# A nanobody against Agarivorans acylphosphatase

The starting design, a nanobody, rests against a helix and a neighboring strand of acylphosphatase from Agarivorans.

Target: MFCLKALAKGKVQGVGYRYHTQLKALKLDLVGYAKNLDSGDVEVVAEGEEAKLLELLSHLHQASPYAAVQEVKTLKMLPIEQLSYSGFNTY

Starting nanobody: QVQLVESGGGLVQAGGSLRLSCAASGSLSDYVYTGWYRQAPGKQRELVAAIYSGGSTVYADSVKGRFTLSRDNAKNTVYLQMNSLKPEDTAVYYCNVIGSKQYWGQGTQVTVSS

Backbone model:
């Protein structure tokens, strides 16, 4: 299992980005969260199978039809021994 | 700024093989993954295989043991060797690069007849 931490930049708050990210993550059987930051960015932490995390990472570049994603920075992609979350929440 | 050009698609009988190529042009820096997705008619686009910039490779369960992803750094090209092809592998195959931005190729059709 792996842990992905990514930072989405652009017009990503107030445009359904966290909601669509949550829906995709749940469909992929990933746990973690999508959180609005004071900077205007969205922080995404997800844990699960590496292949599913890659599909989520691809999705994060567009996630919502109302978002204008300028970039997604991958801060971490590291192996883990156990999941740290139950479900996938938005904050 | 980055263009991805796929080649190698076509029609093949079940049990056969194809090799897809994806050549990248332009500036390709700080990528995290490069590889292949596919989309069959009426279905969502799905991951096939990708290689991490650190060298590890991931495969979808449906293709493990049959498909092999490789990279030729001198040619800035990735290859997907597809063996033991099945009708359910029929799809448009897209080259993909993910980094700070995401890039897609135009797609190449693969059709596997029974």
């Amino acid at each position: 299992m792996f842990c992905l931490k990514a930072l989405a930049k652009g017009k990503v708050q107030g445009v359904g980005y966290r909601y669509h990210t949550q829906l995709k993550a749940l469909k992929l059987d990933l746990v973690g969260y999508a959180k609005n930051l004071d900077s205007g960015d969205v922080e995404v932490v997800a844990e699960g199978e590496e292949a599913k995390l890659l599909e989520l990472l691809s999705h994060l570049h567009q996630a919502s039809p109302y978002a204008a994603v300028q970039e997604v920075k991958t801060l971490k992609m590291l192996p883990i021994e156990q999941l740290s979350y139950s479900g996938f929440n938005t904050y | 700024q980055v263009q991805l050009v796929e080649s190698g698609g076509g029609l093949v009988q079940a049990g056969g093989s194809l090799r897809l190529s994806c050549a990248a042009s332009g500036s390709l820096s700080d990528y995290v993954y490069t590889g292949w997705y596919r989309q069959a008619p009426g279905k969502q686009r799905e991951l096939v295989a990708a290689i991490y910039s650190g060298g590890s490779t991931v495969y979808a369960d449906s293709v493990k043991g049959r498909f092999t992803l490789s990279r030729d750094n001198a040619k800035n090209t990735v290859y997907l060797q597809m063996n033991s092809l099945k009708p359910e592998d029929t799809a448009v195959y897209y080259c993909n690069v993910i980094g700070s931005k995401q890039y897609w190729g135009q797609g190449t059709q693969v059709t596997v007849s029974s």

Residues are numbered sequentially along each chain, without an antibody numbering scheme. All structures and outcomes here are model predictions, untested by experiment.

The binder's Tyr33, in CDR1, hydrogen-bonds to target Glu50 and lies against target Leu54 and Met77. Framework Leu47 covers the target's Ala51, Leu54 and Glu55, while CDR2 Val58 touches target Glu50. In CDR3, Ile98, Gly99 and Gln102 meet the helix around target Ser58 and His61, and Ser100 reaches the strand. Each mutant is compared with the working design, the best so far, which is initially this one.

## CDR3 and the helix face

What does S100H+Q102H do in CDR3? Predicted affinity decreases sharply. The binder's Ser100 pairs its backbone with target Val72, and Gln102 hydrogen-bonds to target Ser58 and Gln62. Rigid histidine rings may suit neither site, but the mutant has no reliable pose, and their effects cannot be separated.

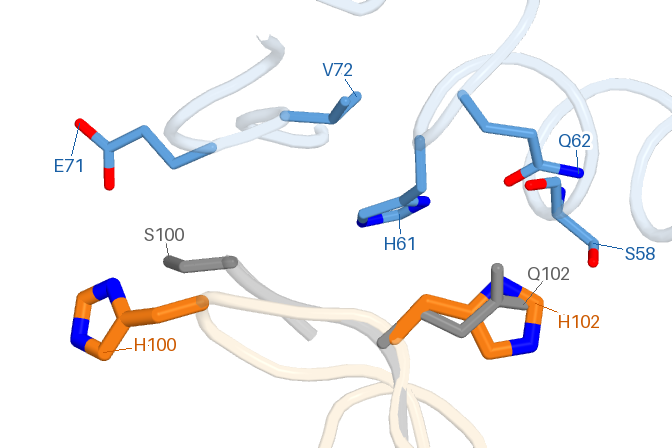
S100H+Q102H laid onto the earlier pose near target Ser58, His61, Gln62 and Val72, with old side chains gray, new ones orange and target residues blue. Throughout, dashed lines are the polar contacts of just the one model drawn; the discussion ignores those that don't recur across predictions.

How does Y33K+S100F fare? It is computed to be very unfavorable, with no dependable placement. Lysine could in principle pair with target Glu50, but it lacks the tyrosine ring that covers target Leu54 and Met77. Phenylalanine also adds bulk beside the strand, so either substitution could be responsible.

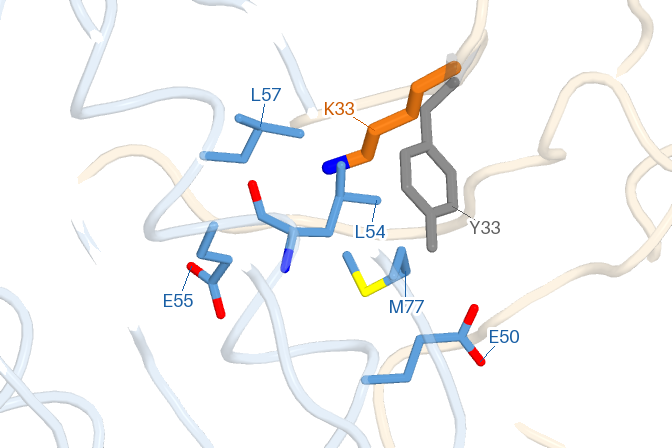
Y33K, from the mutant laid onto the earlier pose, near target Glu50, Leu54 and Met77.

What about Y33R alone? Computed binding goes down steeply, and the pose becomes uncertain. Although arginine complements the charge of target Glu50, it is probably a poor replacement for an aromatic ring on the greasy surface of target Leu54 and Met77.

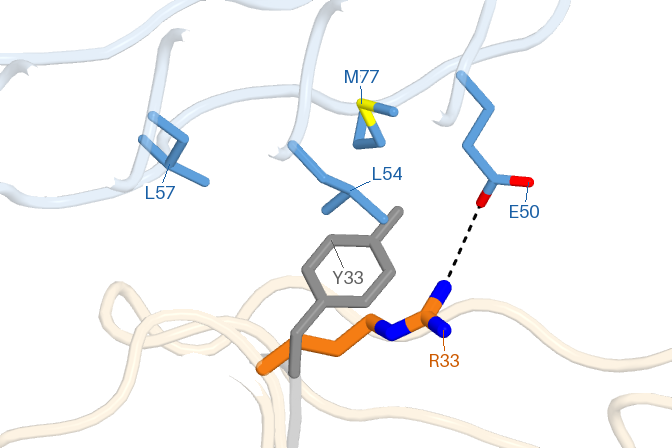
Y33R beside target Glu50, Leu54, Leu57 and Met77.

What follows from V58Y in CDR2? The substitution is predicted to be highly damaging. The binder's compact valine sits against target Glu50, whereas the tyrosine mutant finds no convincing pose. The space beside the helix may be too shallow for a ring.

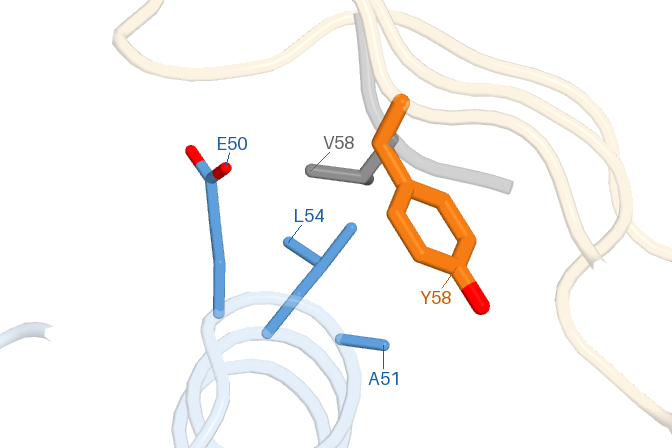
V58Y beside target Glu50, Ala51 and Leu54.

How does the nanobody respond to Y52A+I98V? Predicted affinity falls a long way, and the binder docks differently. Its Tyr52 only grazes target Met77, while Ala52 lies against target Glu50 and Leu54. Binder position 98 leaves the helix at Leu57 and Ser58 for target Thr74 and Lys76. Neither substitution can be singled out as the cause.

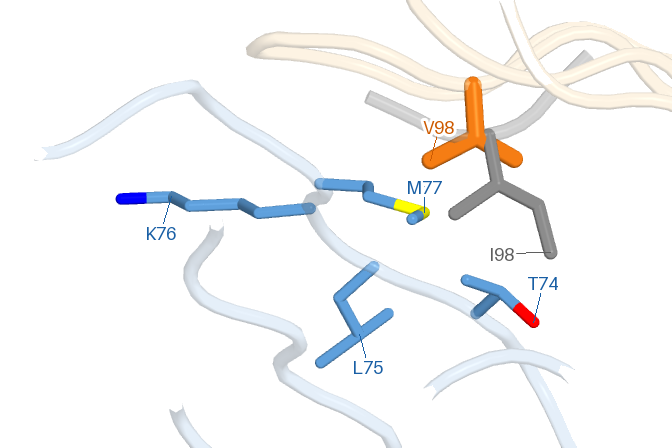
I98V near target Thr74 and Lys76, with the old binder laid onto the new pose.

What happens with Y33H+A50M? The pair is computed to be strongly unfavorable and yields no trustworthy pose. Histidine offers the helix a smaller, more polar ring than tyrosine. The binder's Ala50, in CDR2, only brushes target Leu54, and methionine could crowd that gap.

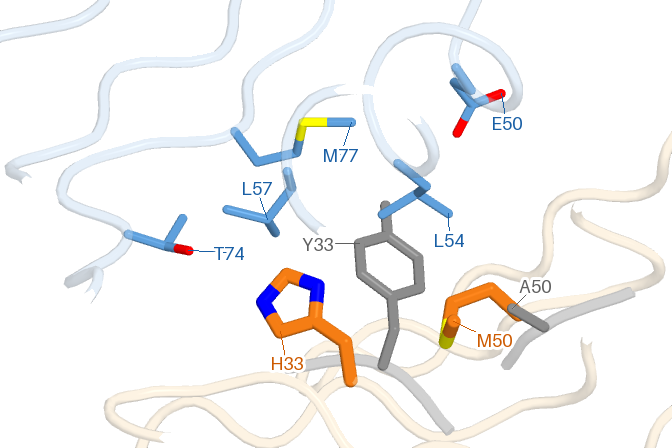
Y33H+A50M near target Glu50, Leu54 and Met77.

Where does Y33S+G99R lead? Computed binding goes far down, leaving the placement unresolved. Serine keeps a hydroxyl but gives up tyrosine's reach and surface. Arginine adds a long side chain where the binder's Gly99 backbone hydrogen-bonds to target His61. Both are plausible liabilities.

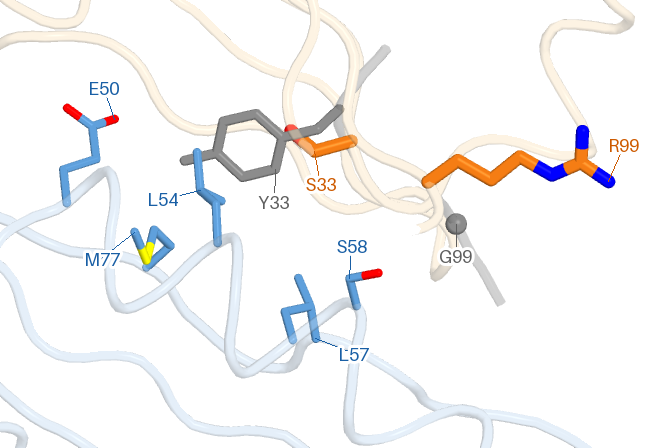
Y33S+G99R near target Glu50, Leu54, Leu57 and Ser58.

What is the effect of S100G? Predicted affinity decreases greatly, and no firm pose emerges. The binder's Ser100 bonds to target Val72 through its backbone, which glycine retains, so the contacts alone do not explain this. Glycine's flexibility may loosen the loop.

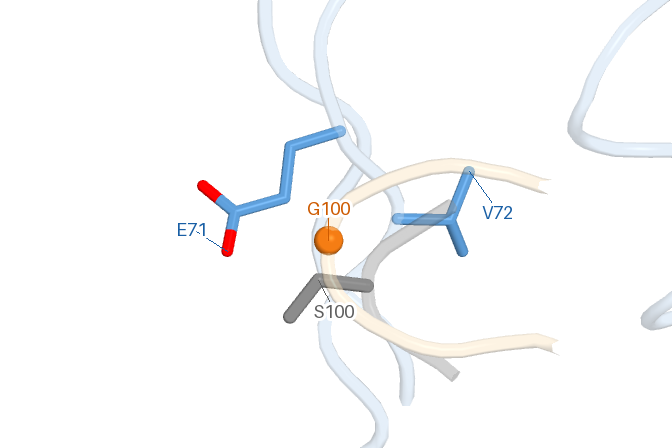
S100G beside target Glu71 and Val72.

How do the substitutions in Y33A+V58Y combine? They are predicted to be severely damaging. The binder's Ala33 still touches target Leu54 but loses the Glu50 hydrogen bond and the Met77 contact, while its Tyr58 moves from target Glu50 to Ala51. Binder Val32 gains target Leu57, and binder Tyr52 gains target Glu50 and Leu54, evidently without compensating.

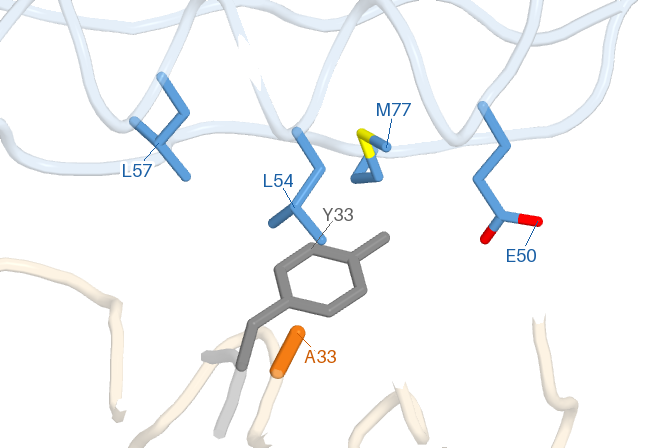
Y33A near target Glu50, Leu54, Leu57 and Met77.

What does Y33M+I98Y bring? Computed binding drops heavily, with no credible pose. Methionine keeps binder position 33 hydrophobic but cannot replace tyrosine's hydroxyl. The incoming tyrosine may also be too large for the place Ile98 occupies against target Leu57 and Ser58.

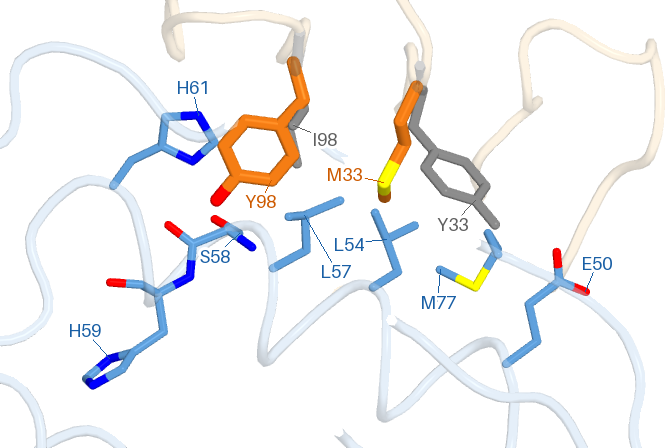
Y33M+I98Y laid onto the earlier pose near target Glu50, Leu54, Leu57 and Ser58.

What comes of K101E, a charge reversal in CDR3? It is computed to be very unfavorable, and the docking becomes unreliable. The binder's Lys101 makes only glancing contact with target His61 and Gln70. Those contacts explain little, though repulsion from nearby target Glu71 is a reasonable guess.

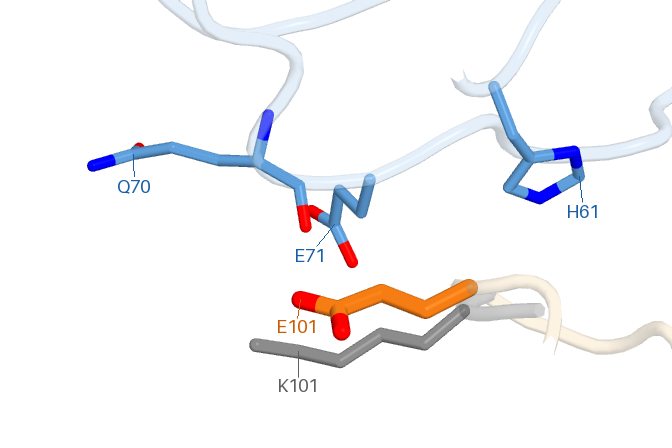
K101E laid onto the earlier pose near target His61, Gln70 and Glu71.

How does Y33I+I98F turn out? Predicted affinity is much lower, and no pose is well supported. Isoleucine removes the binder's ring and hydroxyl near target Glu50 and Leu54, while phenylalanine adds bulk at target Leu57 and Ser58. Hydrophobic character alone is apparently insufficient across this pair of sites.

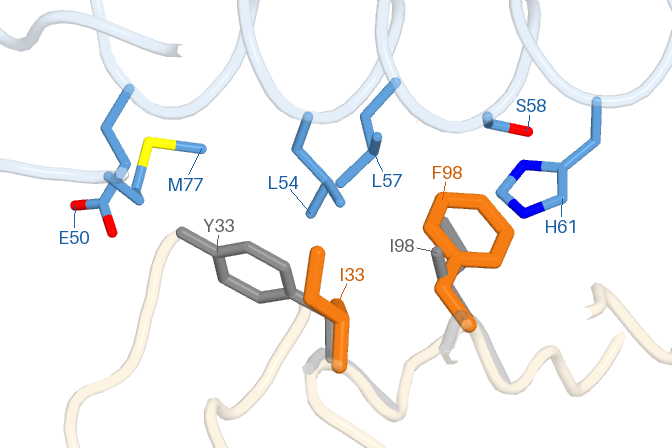
Y33I+I98F laid onto the earlier pose near target Glu50, Leu54, Leu57 and Ser58.

What does Q102Y do on its own? It is predicted to be very damaging, leaving the pose in doubt. The binder's glutamine hydrogen-bonds to the backbone and side chain of target Ser58 and to target Gln62. A rigid ring probably cannot reproduce the geometry of that flexible amide.

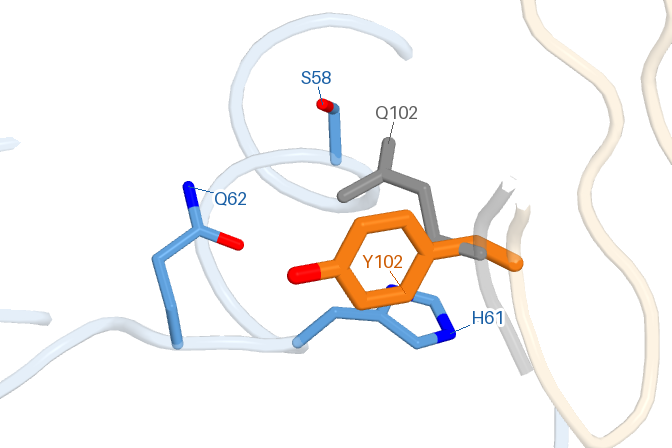
Q102Y laid onto the earlier pose near target Ser58, His61 and Gln62.

## Around target Glu50 and Leu57

What results from S29L+Y52K? Predicted affinity increases. In place of tyrosine's faint contact with target Met77, the binder's Lys52 forms a salt bridge with target Glu50, and binder Tyr37 newly touches target Ser58. Position 29 in CDR1 has no lasting target contact as serine or leucine. The salt bridge is the likelier explanation, although it is not isolated. This mutant becomes the working design.

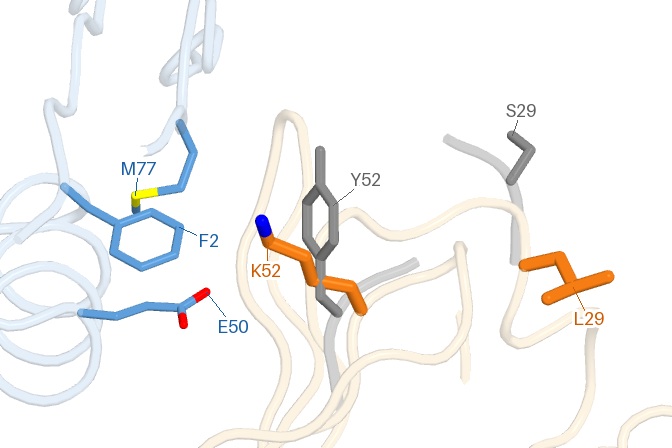
S29L+Y52K with target Phe2, Glu50 and Met77.

What does I98V do in this background? Computed binding goes up, and the substitution is carried forward. Valine keeps isoleucine's contacts with target Leu57 and Ser58, while binder Val32 reaches target Leu57 and binder Val58 reaches target Leu54. The binder's Tyr33 gives up target Glu50, Leu57 and Met77 and hydrogen-bonds to the Leu54 backbone. The shorter side chain may let the helix settle more snugly. The earlier result with Y52A+I98V thus seems to reflect Ala52 or the different background.

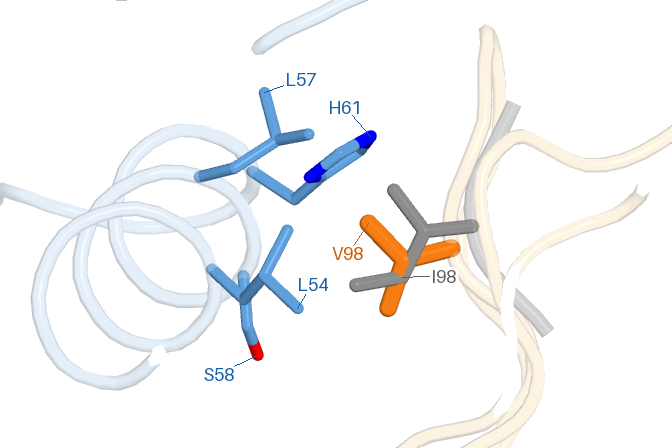
I98V beside target Leu54, Leu57, Ser58 and His61.

## The CDR3 tip and the helix edge

What is the consequence of G99W? It is computed to be strongly unfavorable. Glycine's backbone hydrogen bond to target His61 disappears, and tryptophan merely skims target His61 and Val72. Binder Val32 loses target Leu57 and binder Val98 loses target Ser58, although binder Leu47 gains target Leu54. The large ring probably displaces the loop.

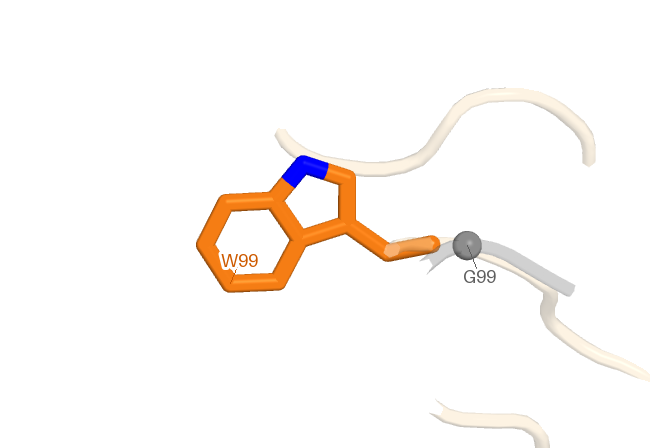
G99W, with no target residue close enough to be drawn.

How does S100T compare? It is predicted to be tolerated, with essentially no change. Threonine preserves the backbone pairing with target Val72, touches target Glu71 and adds a backbone hydrogen bond to target His61. The extra contacts bring no clear benefit, so the working design keeps serine.

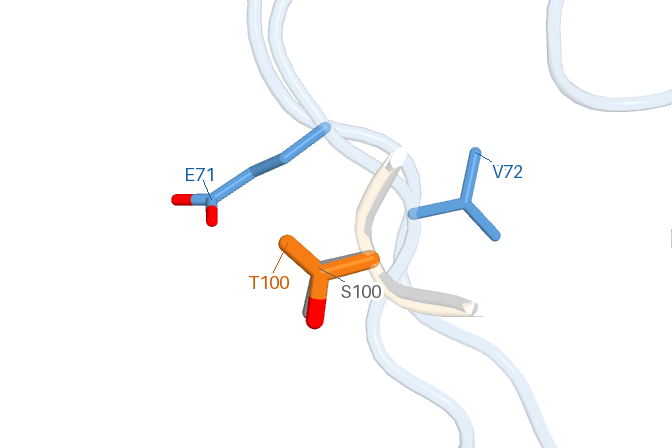
S100T beside target Glu71 and Val72.

What does V58Y+K101R do here? Predicted affinity decreases substantially. The binder's Val58 rests on target Glu50, Ala51 and Leu54, but tyrosine holds no stable contact, and binder Leu47 loses target Ala51. Arginine keeps lysine's hydrogen bond to the target Gln70 backbone, and binder Gln102 regains its bond to target Gln62. Tyrosine is the likelier cause, given its earlier result alone.

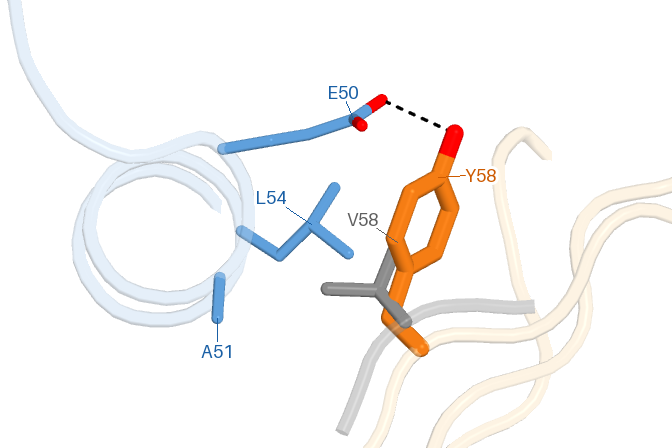
V58Y near target Glu50, Ala51 and Leu54.

## What the target wants

The best design overall carries S29L+Y52K+I98V. Its predicted binding is far better than that of the start, and its interface is modelled with confidence.

Final nanobody: QVQLVESGGGLVQAGGSLRLSCAASGSLLDYVYTGWYRQAPGKQRELVAAIKSGGSTVYADSVKGRFTLSRDNAKNTVYLQMNSLKPEDTAVYYCNVVGSKQYWGQGTQVTVSS

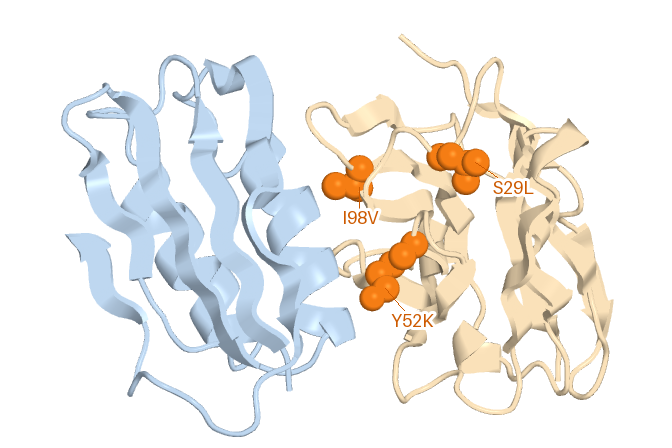
The final complex, with the target pale blue, the binder pale orange and side chains that differ from the start as orange spheres.

The predictions favor compact hydrophobic residues along the target helix: binder Val58 over Glu50, Ala51 and Leu54, and binder Val98 against Leu57 and Ser58, supported by the binder's unaltered Val32 and Leu47. They favor tyrosine at binder position 33, against target Leu54. Every mutant replacing it fares much worse, though only arginine is tried alone. Lysine at binder position 52 appears to suit target Glu50, while the contribution of binder Leu29 is unresolved.

In CDR3, the predictions favor Gly99 for its backbone bond to target His61, serine or threonine at 100 for pairing with target Val72, Lys101 near target Gln70, and the Gln102 amide at target Ser58. They argue against aromatic bulk at binder positions 58, 99 and 102, and probably 98, as well as glycine at 100 and a negative charge at 101.